# Mutating a minibinder against an alpha/beta fold hydrolase

The target was an alpha/beta fold hydrolase.

Target sequence: MYYEIHGTGKPLVLLHGGLGVIGMFAQLLPALAESRQVIAVELEAHGRTAHLDRPMSFEQMADDIAALIKQLGLNQADLFGYSLGGGVALHTAIRHPDVVRKLVVVSATYKSDGWYPELRAGMRSINAEAAKAWVGSPMHQAYVSVAPKPEDWPTLVTKMGQLVGQEYDWSEAVSALKTPTMIVVGDADGVRTAHAVEFFELLGGGKRDGGWDGSGMSNARLAILPATTHYNIFSSPALAAVVIPFLDAPTPEAK

Starting binder sequence: SLYWFYTYAFYLMMLGNAGPVSDERLERFVERVERDGIRVEVERRKREDDDDDDKDMVVIRELD

A model of the two together, with the target as the first chain:
Amino acid sequence: MYYEIHGTGKPLVLLHGGLGVIGMFAQLLPALAESRQVIAVELEAHGRTAHLDRPMSFEQMADDIAALIKQLGLNQADLFGYSLGGGVALHTAIRHPDVVRKLVVVSATYKSDGWYPELRAGMRSINAEAAKAWVGSPMHQAYVSVAPKPEDWPTLVTKMGQLVGQEYDWSEAVSALKTPTMIVVGDADGVRTAHAVEFFELLGGGKRDGGWDGSGMSNARLAILPATTHYNIFSSPALAAVVIPFLDAPTPEAK
Amino acid sequence: SLYWFYTYAFYLMMLGNAGPVSDERLERFVERVERDGIRVEVERRKREDDDDDDKDMVVIRELD
């Protein structure tokens, strides 16, 4: 799995979205790396990481992230995932809670109906025909600019479509998750805003008044960024501004 | 970085695969990206095995 290390301090693993590469975080990565060690990865079949002779799965990619954290000699790392990478980060925390300190999930869902319906229909349409039609597109050009084997584009698109087009409901696993978790969406994101609130509540958020001293606050956090879409959130200065305080806050003592 | 444009273009092409995308929506996309100095070509490509024009593929390419 291809990765880059930027900055020093507490480790944060940074996970891109579908068809993405590390370069999509051109604004976010430097902002995060000012105060921490950022380990930016390219997921299975994406960018500089080769595909494998197997279906793409959240569970396997989560296991690969946990293996990377261990390989780097880290006891724990924070995770930050956007969109597809948000699902991978979530599954990493669910499957390997011992290696995840804090979790940030940006523009992602815990249930497939958490996306607006037109986006779900679009996700289910990603296939080999789309891969062929999209040759020469901006996403194809981004892939071929870094990929060691640019001819693997149809394999990437086909496998990603098979993964993101599936129906899922991770409610039970999320309700059991103890990892301090922040949910971030834009108020015009592809994730239904009510779904982001439900996600936050499932993590234990929104249950009571936090009190003037914050003693009633849960370990869950929620940010809904105004005037922000699925397609500009990772370039917004507001994203680092809400995430960094969450990562820097003391971890509450678990009961 | 131009990745906001890449993801926006991807969104429109994905929607075009799933169903109709109006000319108005494509025109607004072009206007939005041109506001940032990005020039694009938008093409509708007919599906060979589909008589329904509402399912035309949308392809977006960046111009020089």

All structures and outcomes described here were predicted by computation, and none was measured experimentally.

## Round 1

The binder received N to D at position 17 and R to L at position 61. This variant was predicted to bind less strongly than the starting design, which remained the parent sequence. N17, in the binder's first helix, had rested against target S125, while R61, in its second strand, touched target G136 and hydrogen-bonded to the V135 backbone. The variant could not be placed reliably, and neither mutation could be blamed alone.

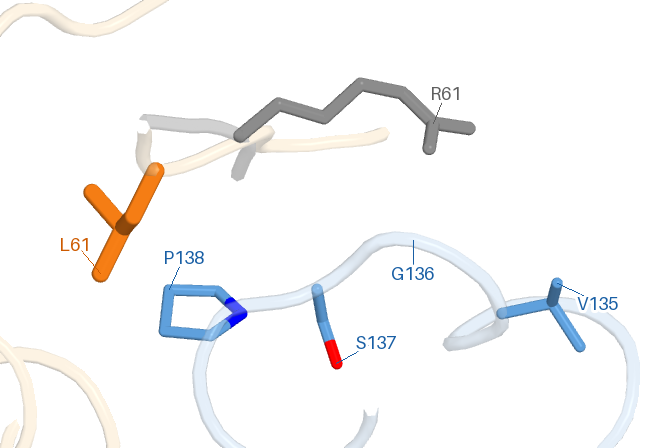
R (gray) to L (orange) at position 61, overlaid on the earlier pose, with target V135 to P138 in blue. Here and below, any dashes link polar atoms that lie close in one sampled model; the text goes by what most predictions agree on, which may be fewer bonds.

## Round 2

With Y to W at position 3 and M to L at position 57, predicted binding came out far stronger than for the parent sequence. In the first helix, W3 kept tyrosine's contacts with target V21, G23, M24 and F234 and added G20, M139 and A142. On the second strand, M57 had lain against target E129 and A133, whereas L57 only grazed A133. The larger ring plausibly filled a nonpolar patch better, although its effect was not isolated. Both mutations were carried forward.

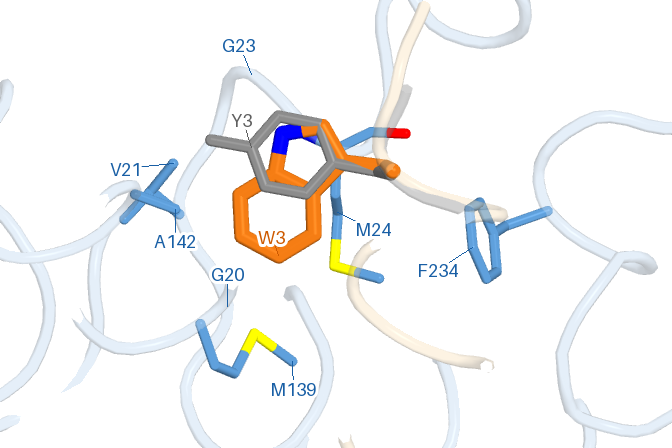
Y to W at position 3, with target V21, M24, M139 and F234.

## Round 3

A to E at position 18 was predicted to render the binder far less potent at binding than the parent sequence, and was dropped. Binder A18, in the first helix, had sat against target A121, and the variant had no dependable pose. A long, charged side chain may have been hard to accommodate where two methyl groups had met.

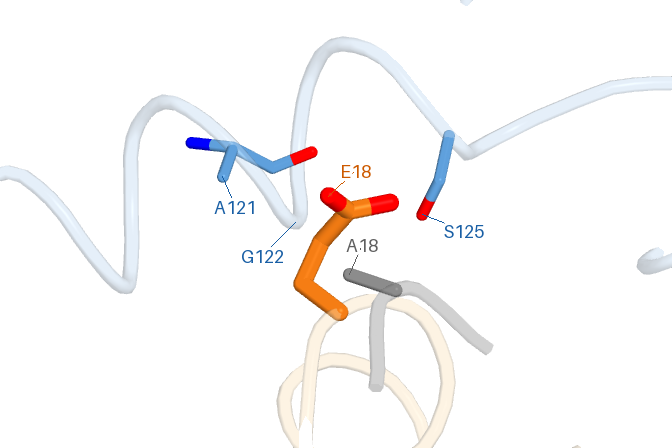
A to E at position 18, with target A121, G122 and S125.

## Round 4

For N to A at position 17, the computed binding outlook was positive. In the parent sequence, N17 had hydrogen-bonded to both the side chain and backbone of target S125; alanine simply rested against it. Those bonds may not have repaid the cost of stripping water from the amide. A17 joined the parent sequence.

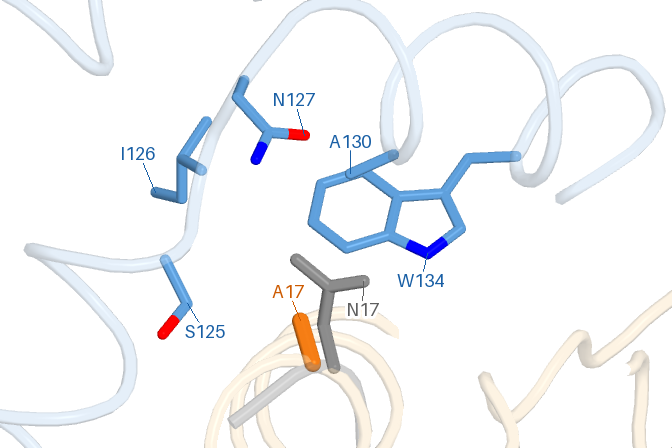
N to A at position 17, with target S125, I126 and W134.

## Round 5

This round examined Y to V at position 8 with F to I at position 10. Predicted binding was greatly diminished, and neither was kept. On the first helix, Y8 had contacted target Y231, and F10 had nestled among target L19, W134 and M139. No trustworthy pose emerged for the variant. Both mutations replaced rings with smaller, beta-branched side chains that suit helices less well, so either could have been responsible.

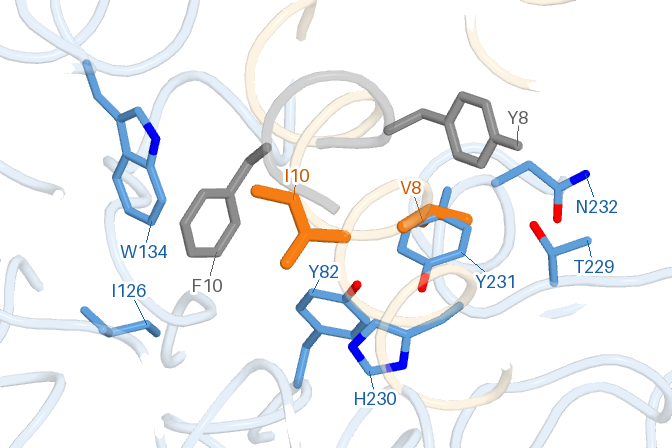
Y to V at position 8 and F to I at position 10, overlaid on the earlier pose, with target W134 and Y231.

## Round 6

The variant with Y to I at position 6 was expected to bind less strongly, leaving the parent sequence unchanged. Y6, in the first helix, had touched target P138 and A142. Isoleucine kept P138 but traded A142 for M139, perhaps a poor exchange in this design.

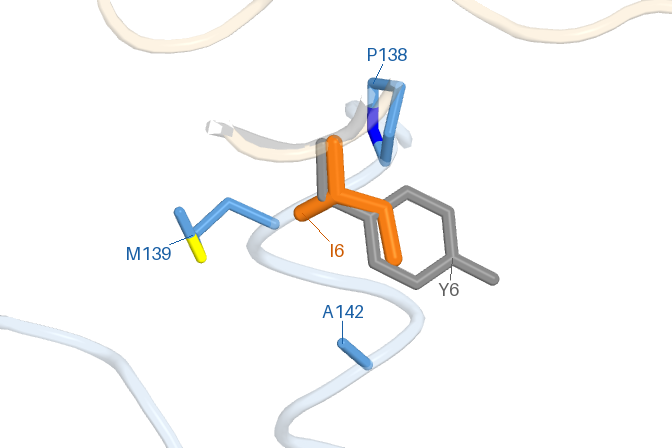
Y to I at position 6, with target P138, M139 and A142.

## Round 7

With Y to M at position 6, modelled binding came out far weaker than for the parent sequence. Methionine retained only target P138. Elsewhere, binder A17 lost target S125, although binder W3 gained a hydrogen bond to the target G23 backbone. A flexible chain may have covered this surface less well than a ring. Tyrosine stayed.

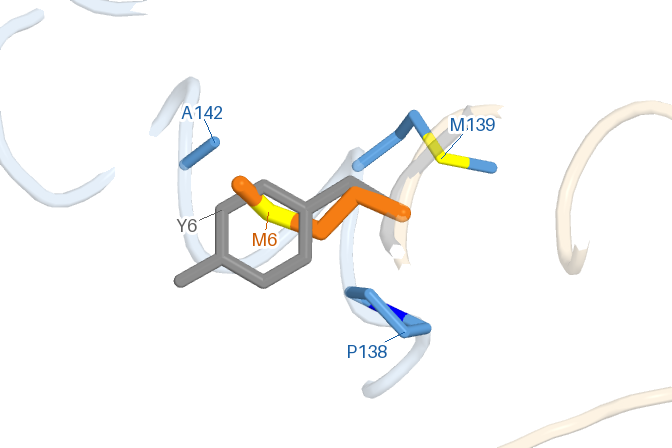
Y to M at position 6, with target P138, M139 and A142.

## Round 8

M to L at position 14 was predicted to leave the binder about as potent at binding as the parent sequence. From the first helix, leucine preserved contacts with target L119, G122 and I126 but missed M123, and binder Y11 lost target L119. A similarly sized hydrophobic residue apparently sufficed, but M14 was retained.

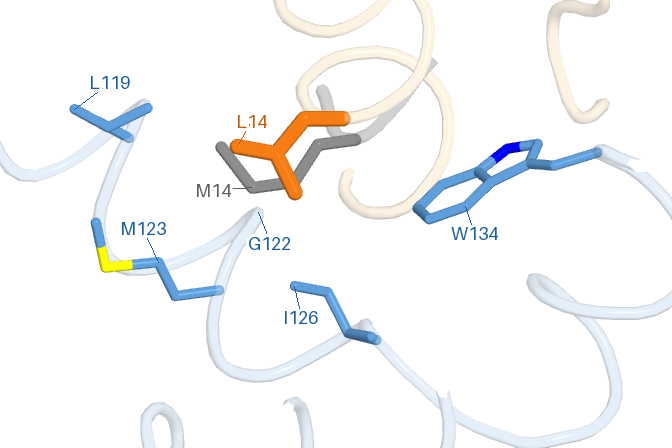
M to L at position 14, with target L119, G122, M123 and I126.

## Round 9

For Y to H at position 8, the predicted binding outlook was strongly negative, and the mutation was discarded. Both rings touched target Y231, though binder A17 lost target S125. Histidine's smaller, more polar ring may have made a poorer partner, but the contacts did not explain so large a drop.

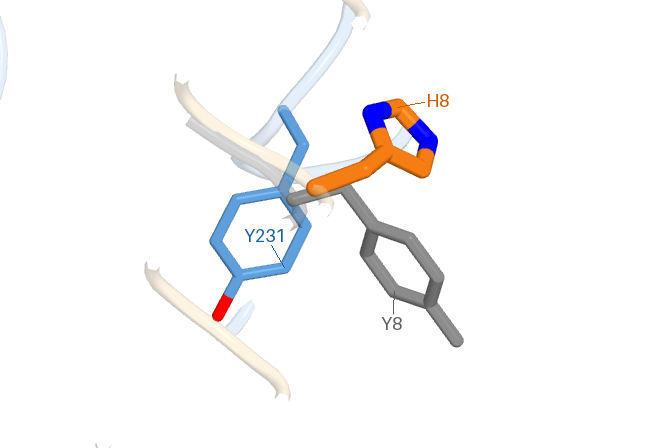
Y to H at position 8, with target Y231.

## Round 10

Next came T to E at position 7, in the first helix. Computed binding was diminished, so T7 stayed. Both residues lay against target Y231 and F234, and binder F10 even gained target I126. The cost may have come from partly burying a negative charge beside aromatic rings.

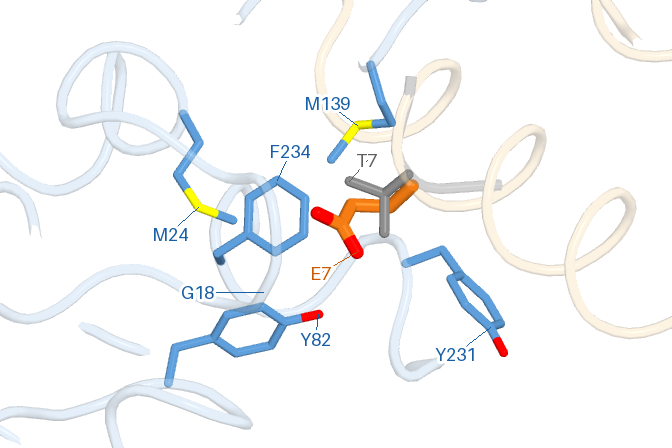
T to E at position 7, with target M24, Y231 and F234.

## Round 11

The variant with F to M at position 10 was predicted to bind far less strongly and was set aside. Methionine reached the same target residues, L19, W134 and M139. Binder W3 gained a hydrogen bond to the target G23 backbone, while binder A17 lost target S125. A rigid, flat ring presumably filled this hydrophobic pocket better, even with identical neighbours.

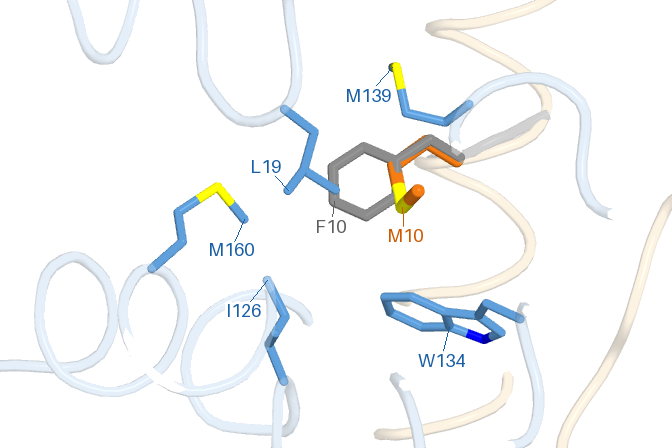
F to M at position 10, with target L19, W134 and M139.

## Round 12

With P to L at position 20, predicted binding came out stronger than for the parent sequence. This loop proline had made no consistent contact, whereas leucine leaned on target E118, probably on its hydrocarbon stem. Binder F10 gained target I126 and M160, and binder L57 gained target A130. Meanwhile, binder T7, M14 and A17 lost target Y231, M123 and S125, respectively. The benefit could have reflected the new contact or a freer loop letting the binder resettle. L20 was carried forward.

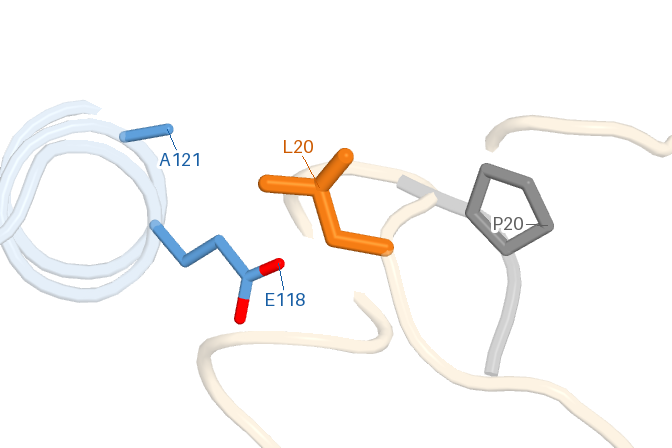
P to L at position 20, with target E118 and A121.

## Round 13

A to L at position 17 was predicted to make the binder less potent at binding than the parent sequence. Alanine had only brushed target S125 and W134; leucine pressed against both, plus I126 and A130. Binder L57 shifted from target A130 to A133, and binder T7 and M14 gained target M139 and M123, respectively. The added contacts may have reflected crowding more than a better fit. A17 stayed.

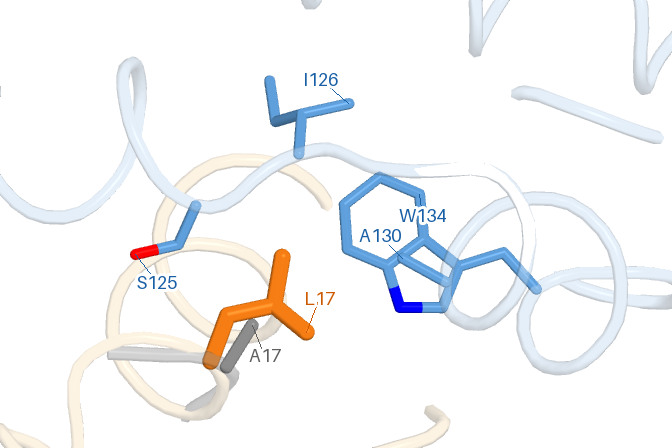
A to L at position 17, with target S125, I126, A130 and W134.

## Round 14

For D to S at position 49, the computed binding outlook was roughly neutral, and the parent sequence stood. The loop aspartate had no lasting target contact, and serine scarcely reached target E129. The position was probably too peripheral for its charge to matter much.

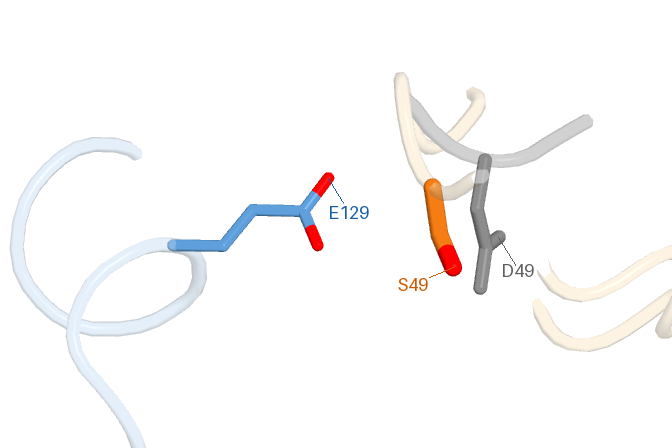
D to S at position 49, with target E129.

## Round 15

This round paired A to I at position 17 with R to K at position 47. Predicted binding fell sharply, and both were dropped. Like leucine, I17 reached target S125, I126, A130 and W134. In a binder loop, K47 still touched target E129 but lacked arginine's salt bridge, and binder F10 lost target I126. Crowding, the missing charge pair or both may have contributed.

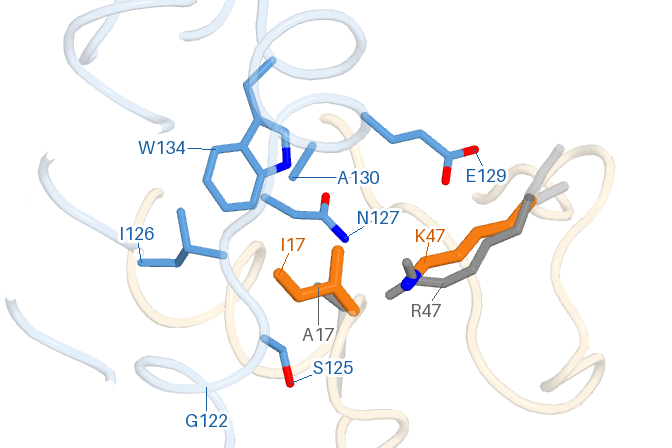
A to I at position 17 and R to K at position 47, with target S125, E129 and W134.

## Round 16

Y to I at position 6 was tried again, now alongside binder L20. This variant was expected to bind about as strongly as the parent sequence, and Y6 was retained. Isoleucine kept target P138 and M139 but lost A142. Binder M14 regained target M123, while binder F10 lost target M160. The contrast with round 6 suggested that a mutation's cost depended on the surrounding design.

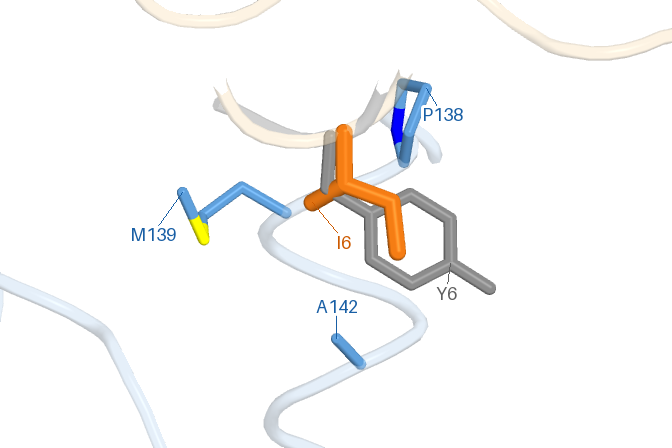
Y to I at position 6, beside target P138, M139 and A142.

## Round 17

Y to F at position 11 left predicted binding potency about level with the parent sequence. This first-helix ring kept target L119 and Y231 and added H230. Binder T7 regained target Y231, and binder M14 regained target L119 and M123. The hydroxyl seemed dispensable, but Y11 stayed.

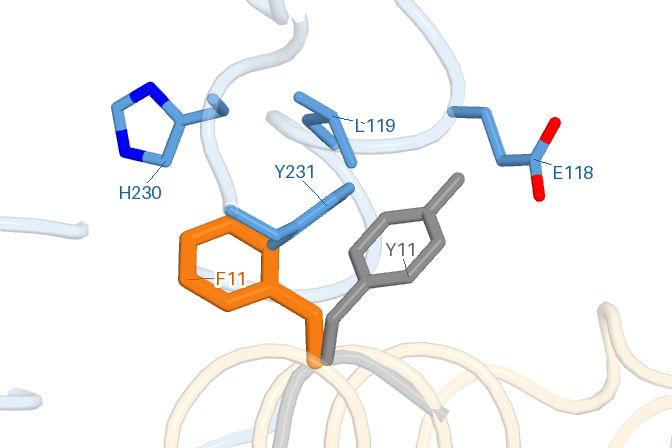
Y to F at position 11, with target L119, H230 and Y231.

## Round 18

For A to I at position 18 with V to A at position 58, the predicted binding outlook was strongly negative, and neither was kept. I18 still met target A121. On the second strand, V58 had made a backbone hydrogen bond to target W134, which A58 merely skimmed. Among other shifts, binder F10 lost target M160, and binder R45 gained a hydrogen bond to the target A133 backbone. Alanine can form the same backbone bonds as valine, so the strand may have moved, through either mutation.

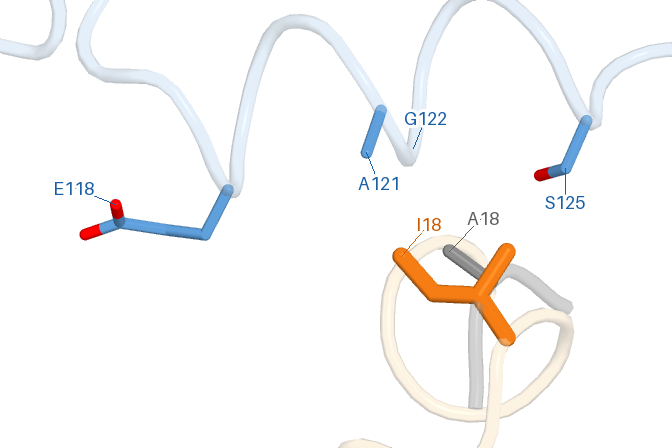
A to I at position 18, with target E118, A121, G122 and S125.

## The final design and what the target favored

The best design came from round 12 and was predicted to bind far more strongly than the start. It carried Y to W at position 3, N to A at position 17, P to L at position 20 and M to L at position 57.

Final sequence: SLWWFYTYAFYLMMLGAAGLVSDERLERFVERVERDGIRVEVERRKREDDDDDDKDLVVIRELD

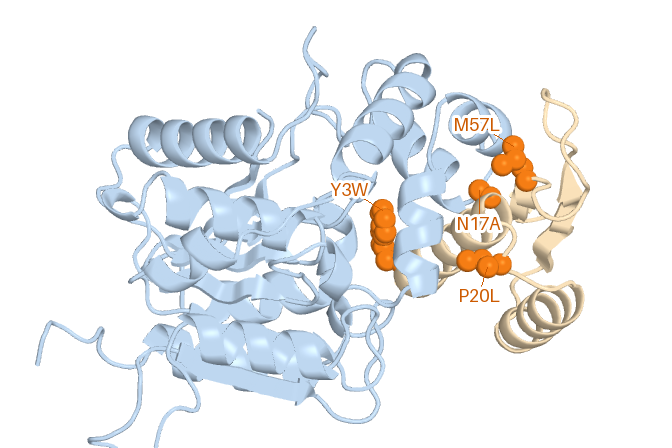
The final complex, with the target pale blue, the binder pale orange and the mutated side chains as orange spheres.

The predictions favored a hydrophobic, aromatic face on the binder's first helix. F10 belonged among target L19, W134 and M139, and Y8 against target Y231. W3, introduced together with L57, spanned target V21, M24 and F234. Neither replacement improved on binder Y6 over target P138, while position 11 accepted Y or F and position 14 accepted M or L.

Further along, they favored alanine at binder positions 17 and 18 and leucine at 20, beside target E118. Binder R47's salt bridge to target E129 and binder V58's backbone bond to target W134 looked worth preserving, though neither was tested alone. The predictions argued against methionine at positions 6 and 10, histidine at 8, glutamate at 7 and 18, and extra bulk at 17.